Side chains at the interface of a ferredoxin minibinder

The target is ferredoxin: MTFVVTDNCKGCRFTDCVAVCPVECFHGDDEMLYIDPEECIDCGACVPECPVEAIYDEAQLPEDQQHWLKLNAERAPKLPVVSEQTDPLPGAEERKQQLGF

The starting design is a minibinder of 63 residues: SARARRIRRDFARRAGSVEEAFILIRDAMLDLGRQGASRRTLRDVAREMRLLAKELKAREAAQ

Predicted structure:
């Protein structure tokens, strides 16, 4: 069982989740992060850290976001590990407000 | 922090494999969350656990 980064992360990439992850399961590109399900150890520490609530337990993933599970699994192994917190993307605070946070 | 480093050293002694280490790490992070540990504590422990996991993965790859 794993956790999944969903579309709220796109355009934000705050990376607060990375700081509390005890493994290197977060990978990223220039738009968002993804969790590699083969590396995730199911501790859940990342969920409350995300300012835009982008991260879900697989079992709690909303019906209209189920495709993100496969996308995380496919994309994470092909992208660099993000092992330290970094600055959010330009415009991340604006997008956060647009999302209602 | 000294607490986080003590946990890493303890787990390094006790874990016979990467998989056993992940069980210990997961349980520690869950316990800290349940106890209401500060964000700083969670970050300190997570950093030490990343170092432990990296070390053990390297050890197993060398076998």
């Amino acid at each position: 069982m794993t956790f999944v980064v969903t579309d709220n992360c796109k355009g934000c990439r705050f990376t607060d989740c990375v700081a509390v992850c005890p493994v290197e399961c977060f990978h990223g590109d220039d738009e968002m992060l993804y969790i590699d399900p083969e590396e995730c150890i199911d501790c859940g520490a990342c969920v409350p850290e995300c300012p835009v609530e982008a991260i879900y337990d697989e079992a709690q993933l909303p019906e209209d976001q189920q495709h993100w599970l496969k996308l995380n699994a496919e994309r994470a192994p092909k992208l660099p590990v993000v092992s330290e917190q970094t600055d959010p993307l330009p415009g991340a605070e604006e997008r956060k407000q647009q999302l209602g946070f | 922090s000294a607490r986080a480093r003590r946990i890493r050293r303890d787990f390094a002694r006790r874990a016979g494999s990467v998989e056993e280490a992940f069980i210990l790490i997961r349980d520690a992070m869950l316990d800290l969350g349940r106890q209401g540990a500060s964000r700083r504590t969670l970050r300190d422990v997570a950093r030490e656990m990343r170092l432990l996991a990296k070390e053990l993965k390297a050890r197993e790859a060398a076998q």

The site is built mostly from loops. Target A19, V20, P22, V23, I41 and C43 form a largely nonpolar patch, with acidic residues such as E24, E39, D42, E49 and E84 around it. The binder meets this surface with two helices. On helix 2, F22, I25, R26, M29 and L30 cover the region around target P22, I41 and C43. On helix 3, L42, R43, A46, M49 and R50 follow the target from A19 to V23, while R39 forms a salt bridge with target E49.

All structures and outcomes here are computational predictions, with nothing measured. Each round makes one or more replacements in the working design, the best variant up to that point.

Round 1 makes the replacement R26L, which underperforms the starting design in silico by a wide margin. The arginine on helix 2 lies against target I41, D42 and C43, and with leucine there the binder has no reliable predicted placement. Leucine is shorter and has no polar tip, so the position may need reach, hydrogen bonding or a positive charge near the acidic surface. R26 stays.

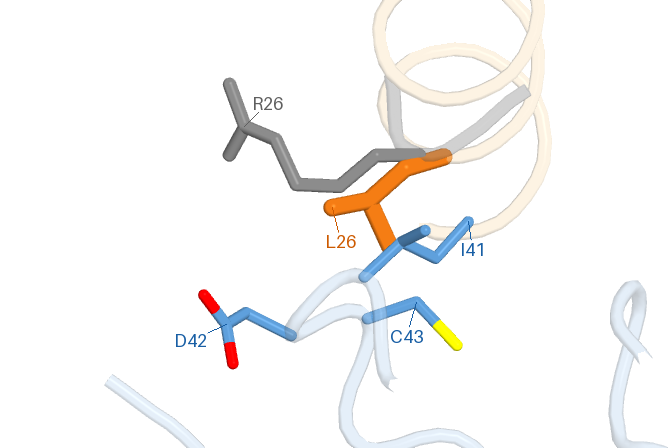
R26L is laid onto the earlier design's pose beside target I41, D42 and C43, with the old side chain gray, the new one orange and the target's residues blue. Each close-up shows one of several predicted models, with close polar atoms joined by dashes; some don't hold up in repeat predictions, and the text doesn't count them.

Round 2 combines F22Y and R50M, and the pair is computed to be strongly unfavorable. Binder F22 touches target V23 and I41, while binder R50 rests on P22 and V23 and hydrogen bonds to the backbone of C21. The variant's position on the target is uncertain. A methionine side chain cannot donate that hydrogen bond, which is a plausible cause, but the added tyrosine hydroxyl could also contribute. Neither replacement is kept.

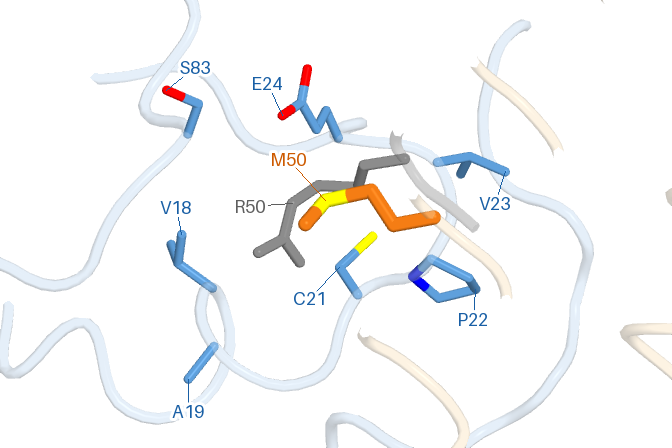
R50M is shown with the target stretch around C21, P22 and V23, along with S83.

In round 3, A46Y underperforms badly in silico. The alanine on helix 3 sets its methyl group against target V20 and P22, and the tyrosine variant yields no dependable model of the complex. The likely reading is that a ring cannot fit where the helix runs so close to the target. The working design keeps alanine.

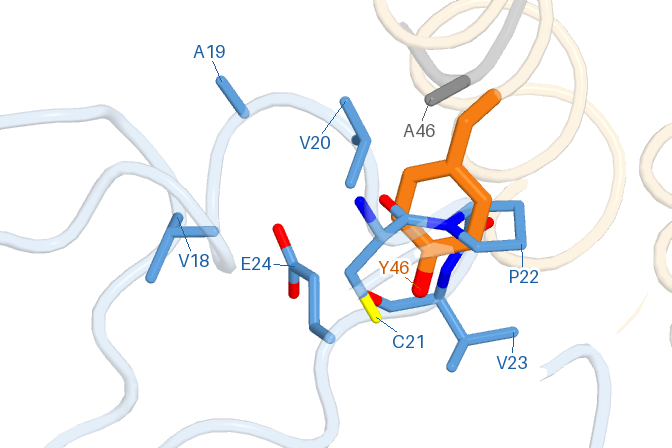
A46Y is laid onto the earlier design's pose near target V20, C21 and P22.

Round 4 tries M49V, which is computed to be unfavorable and is dropped. Both side chains touch target P22 from helix 3, but with valine, binder A46 loses its own contact with that proline. Valine is short and branches next to the backbone, so it may seat the helix differently than flexible methionine does.

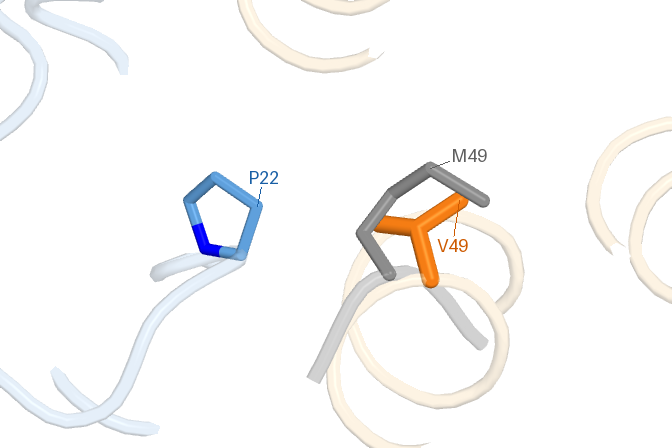
M49V is shown beside target P22.

Round 5 pairs A53L with K54R, and the variant far outperforms the working design in silico. Neither original residue on helix 3 holds a consistent contact with the target. Now L53 reaches target V23, and R54 forms a salt bridge with target E24. Elsewhere, binder R50 gains a hydrogen bond to the backbone of target S83, while binder R26 stops touching D42. Leucine seems to extend the nonpolar cover as arginine engages the acidic border, though their shares of the gain cannot be separated. Both enter the working design.

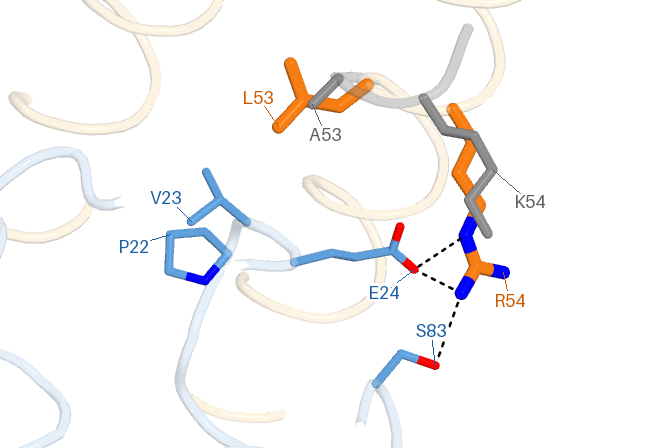
A53L and K54R are shown with target P22, V23, E24 and S83.

R43H and A46M, together in round 6, are computed to be highly unfavorable. Histidine keeps the arginine's contact with target A19, and methionine adds A19 to the V20, C21 and P22 that alanine touches in the working design. Binder R26 regains target D42 and binder R50 gains a salt bridge with E24. However, binder M49 comes off target P22, and the backbone of R50 loses its hydrogen bond to that proline's backbone. Bulk at position 46 may be prying the helix away, consistent with round 3, although the lost charge at 43 could matter too. Both are discarded.

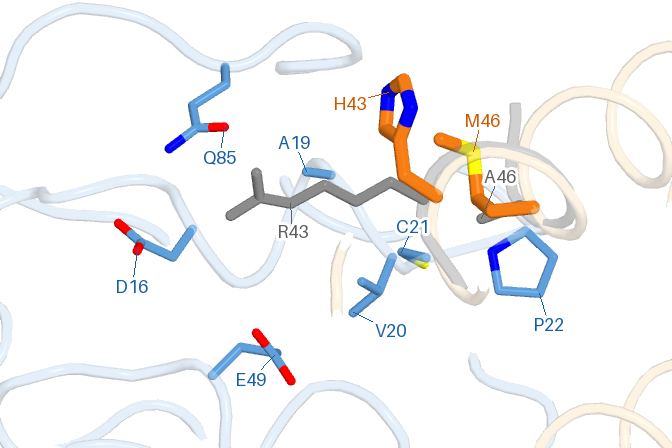
R43H and A46M are shown among target residues including A19, V20, C21 and P22.

Round 7 introduces R26N and R54Y, and the result underperforms severely in silico. In the working design, R26 lies along target I41 and hydrogen bonds to its backbone, while R54 pairs with target E24. The variant cannot be placed with any certainty. Each replacement removes a positive charge facing an acidic target, so either could be responsible, and both arginines remain.

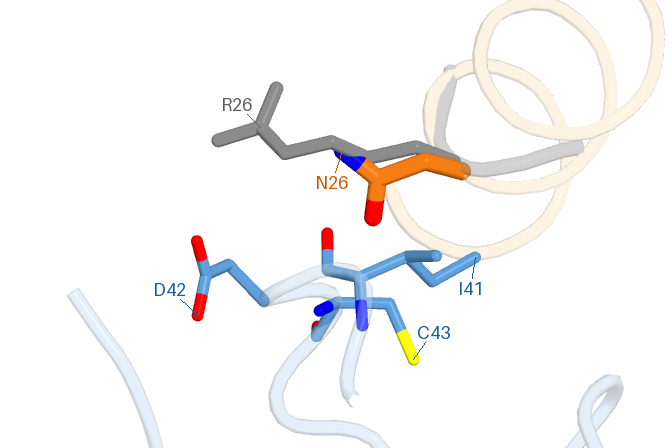
R26N is laid onto the earlier design's pose next to target I41, D42 and C43.

In round 8, G33M is computed to be favorable. Glycine on helix 2 makes no lasting contact, whereas methionine reaches target G44 and A45. Binder L42 loosens from target V20, but the balance is still positive. A flexible nonpolar chain probably lies well over these small residues, and replacing glycine may also steady the helix. M33 is carried forward.

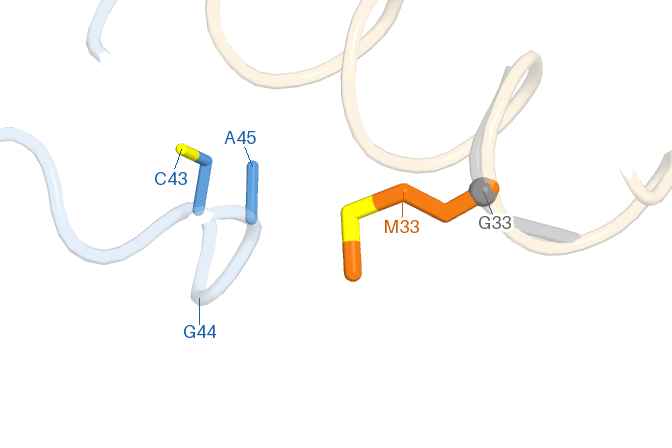
G33M is shown with target C43, G44 and A45.

Round 9 brings R26V with R54N, a combination that greatly underperforms in silico. Valine still touches target I41 but cannot make the arginine's hydrogen bond to its backbone. Asparagine only grazes target E24, and the salt bridge is gone. Staying near the same partners appears insufficient without the polar interactions, though the cost cannot be assigned to one position. The working design is unchanged.

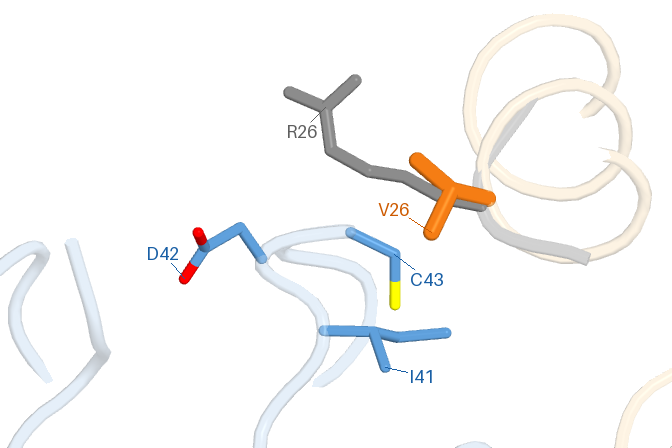
R26V is shown beside target I41, D42 and C43.

A46D, in round 10, is computed to be very unfavorable. Alanine nestles against target V20 and P22, and with aspartate no trustworthy pose emerges. Burying a carboxylate against nonpolar groups is costly, especially on an acidic protein. Taken with the tyrosine and methionine variants, this suggests a space suited to a small, uncharged residue, and A46 is retained.

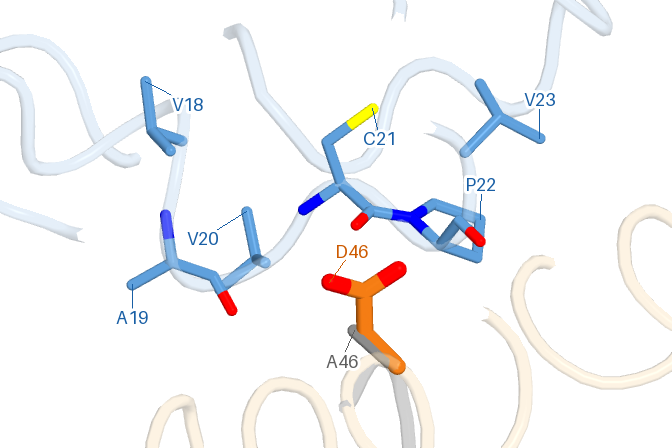
A46D is laid onto the earlier design's pose along target V18 through V23.

Round 11 makes M29Y and L42Y, and the variant underperforms heavily in silico. Y29 keeps the methionine's contacts with target P22 and C43, adds A45, and hydrogen bonds to the backbone of V20. Y42 lies against target V20 and A45, where leucine only brushed V20. Their neighbors lose ground, however: binder L30 leaves target C43, M33 leaves target A45, and A46 leaves target P22. The rings may make their own contacts at the expense of the surrounding fit. Neither is adopted.

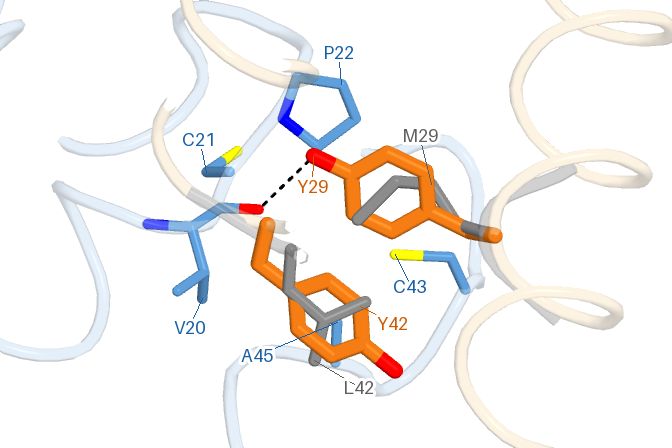
M29Y and L42Y are shown with target V20, C21, P22, C43 and A45.

In round 12, M49I is computed to be strongly unfavorable, so methionine stays. Isoleucine touches target P22 as methionine does, and the contacts do not explain the drop. Since valine also underperforms here, branching next to the backbone is a reasonable suspect.

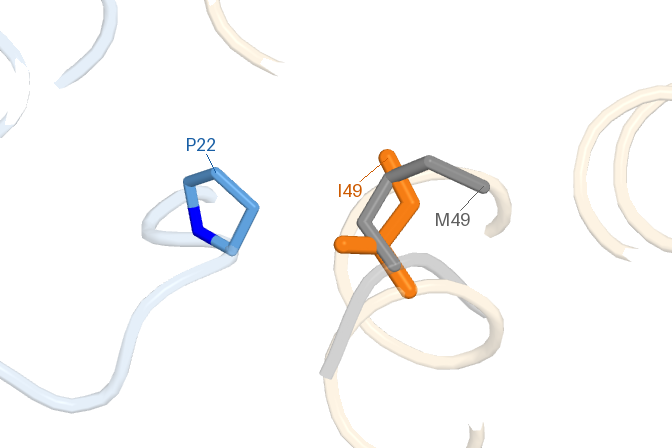
M49I is shown next to target P22.

Round 13 tests G16S, which performs about the same as the working design in silico. This position sits in a binder loop, and neither glycine nor serine keeps a contact with the target, which fits the neutral result. Serine is not carried forward.

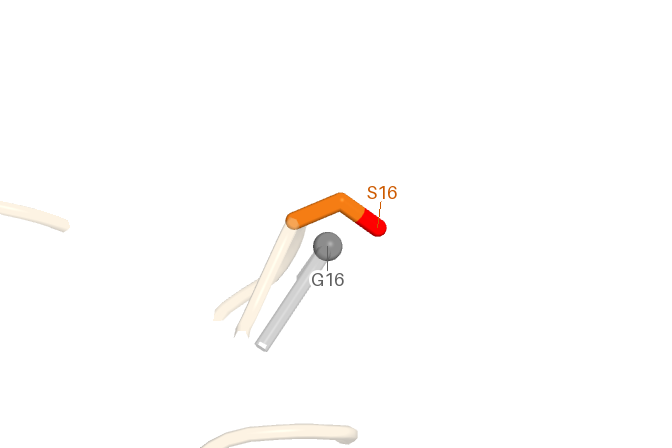
G16S is shown with no target residue close enough to be drawn.

With F22K, round 14 outperforms the working design in silico. Phenylalanine lies against target V23 and I41. Lysine gives up V23, keeps I41 and forms a salt bridge with target E39, and binder K57 now pairs with E39 as well. Lysine probably suits this boundary because its hydrocarbon stem can rest on the nonpolar patch while its amine reaches the acid. K22 joins the working design.

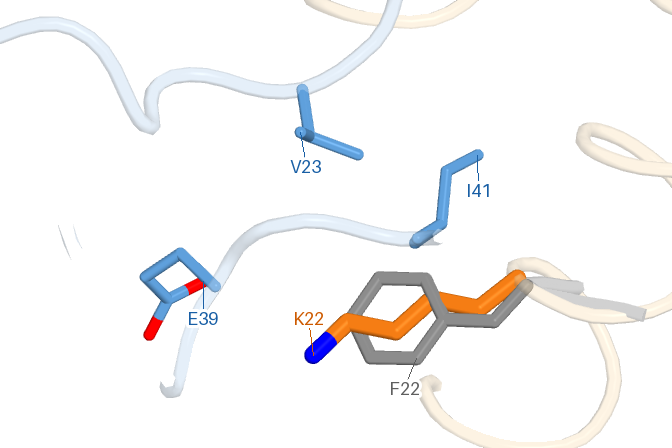
F22K is shown with target V23, E39 and I41.

Round 15 combines I25M and R50G, which together are computed to be unfavorable by a large margin. Binder I25 touches target P22 and I41, while methionine merely skims I41. In the working design, R50 hydrogen bonds to the backbones of target V18, C21 and S83, lies along P22, V23 and E24, and forms a salt bridge with E84. Glycine preserves only the position's main-chain hydrogen bond with target P22, and binder R47 also loses its salt bridge to E84. Losing the arginine network probably matters greatly, but I25M is never tested alone. Both are rejected.

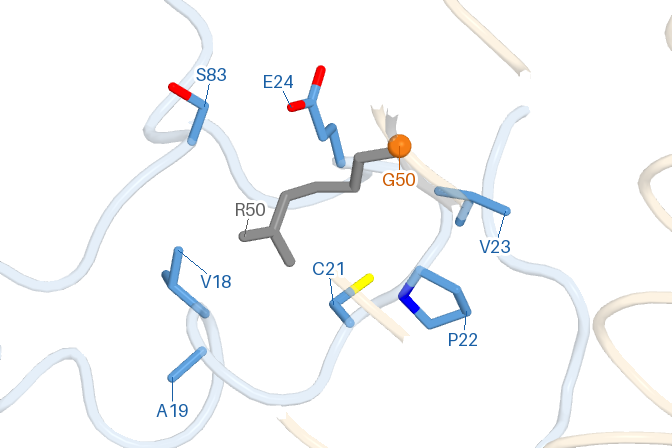
R50G is shown among target residues including V18, C21, P22, E24 and S83.

In round 16, K57R is computed to be essentially neutral. Either side chain forms a salt bridge from helix 3 to target E39, suggesting that the charge matters more than the group carrying it. Lysine stays.

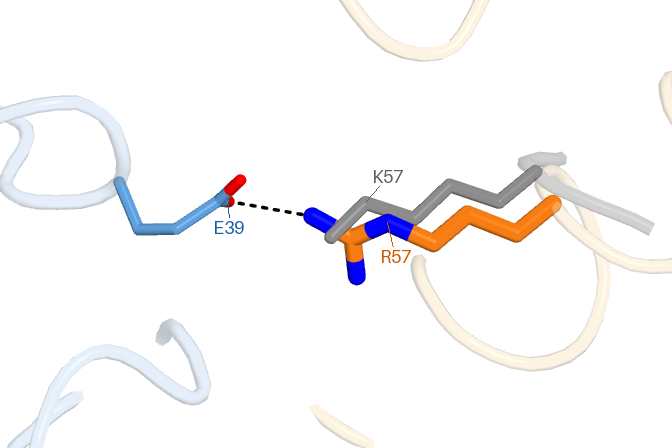
K57R is shown beside target E39.

The best design overall is the one from round 14, carrying F22K, G33M, A53L and K54R. It far outperforms the starting design in silico, and its interface is predicted with confidence.

Its sequence is: SARARRIRRDFARRAGSVEEAKILIRDAMLDLMRQGASRRTLRDVAREMRLLLRELKAREAAQ

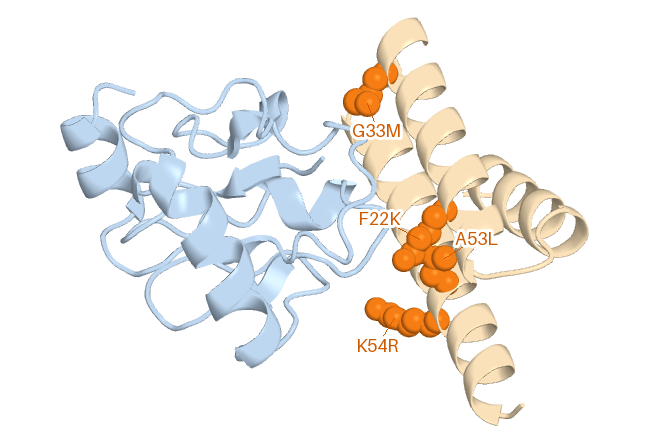
The whole final complex is shown with the target pale blue, the binder pale orange and the side chains that differ from the start as orange spheres.

Against this target, the predictions favor a close-fitting nonpolar center. Binder I25, M29, L30, A46 and M49 cover target V20, P22, I41 and C43, with small alanine preferred at 46 and unbranched methionine at 49. Methionine at 33 extends the cover to target G44 and A45, and leucine at 53, favorable as a pair with R54, extends it to V23.

Around that center, the predictions favor long, positively charged side chains. Binder R26 and R50 hydrogen bond to the target backbone, and every variant lacking either fares much worse, although only R26 is replaced on its own. Salt bridges run from binder K22 and K57 to target E39, from R54 to E24, from R47 and R50 to E84, and from R39 to E49. Lysine and arginine serve about equally at 57.

The predictions disfavor shorter, uncharged residues at binder positions 26 and 50, bulk or negative charge at 46, valine or isoleucine at 49, and paired tyrosines at 29 and 42. Added contacts are expected to help most when they reach the edge of the site and leave the fit around target P22 intact.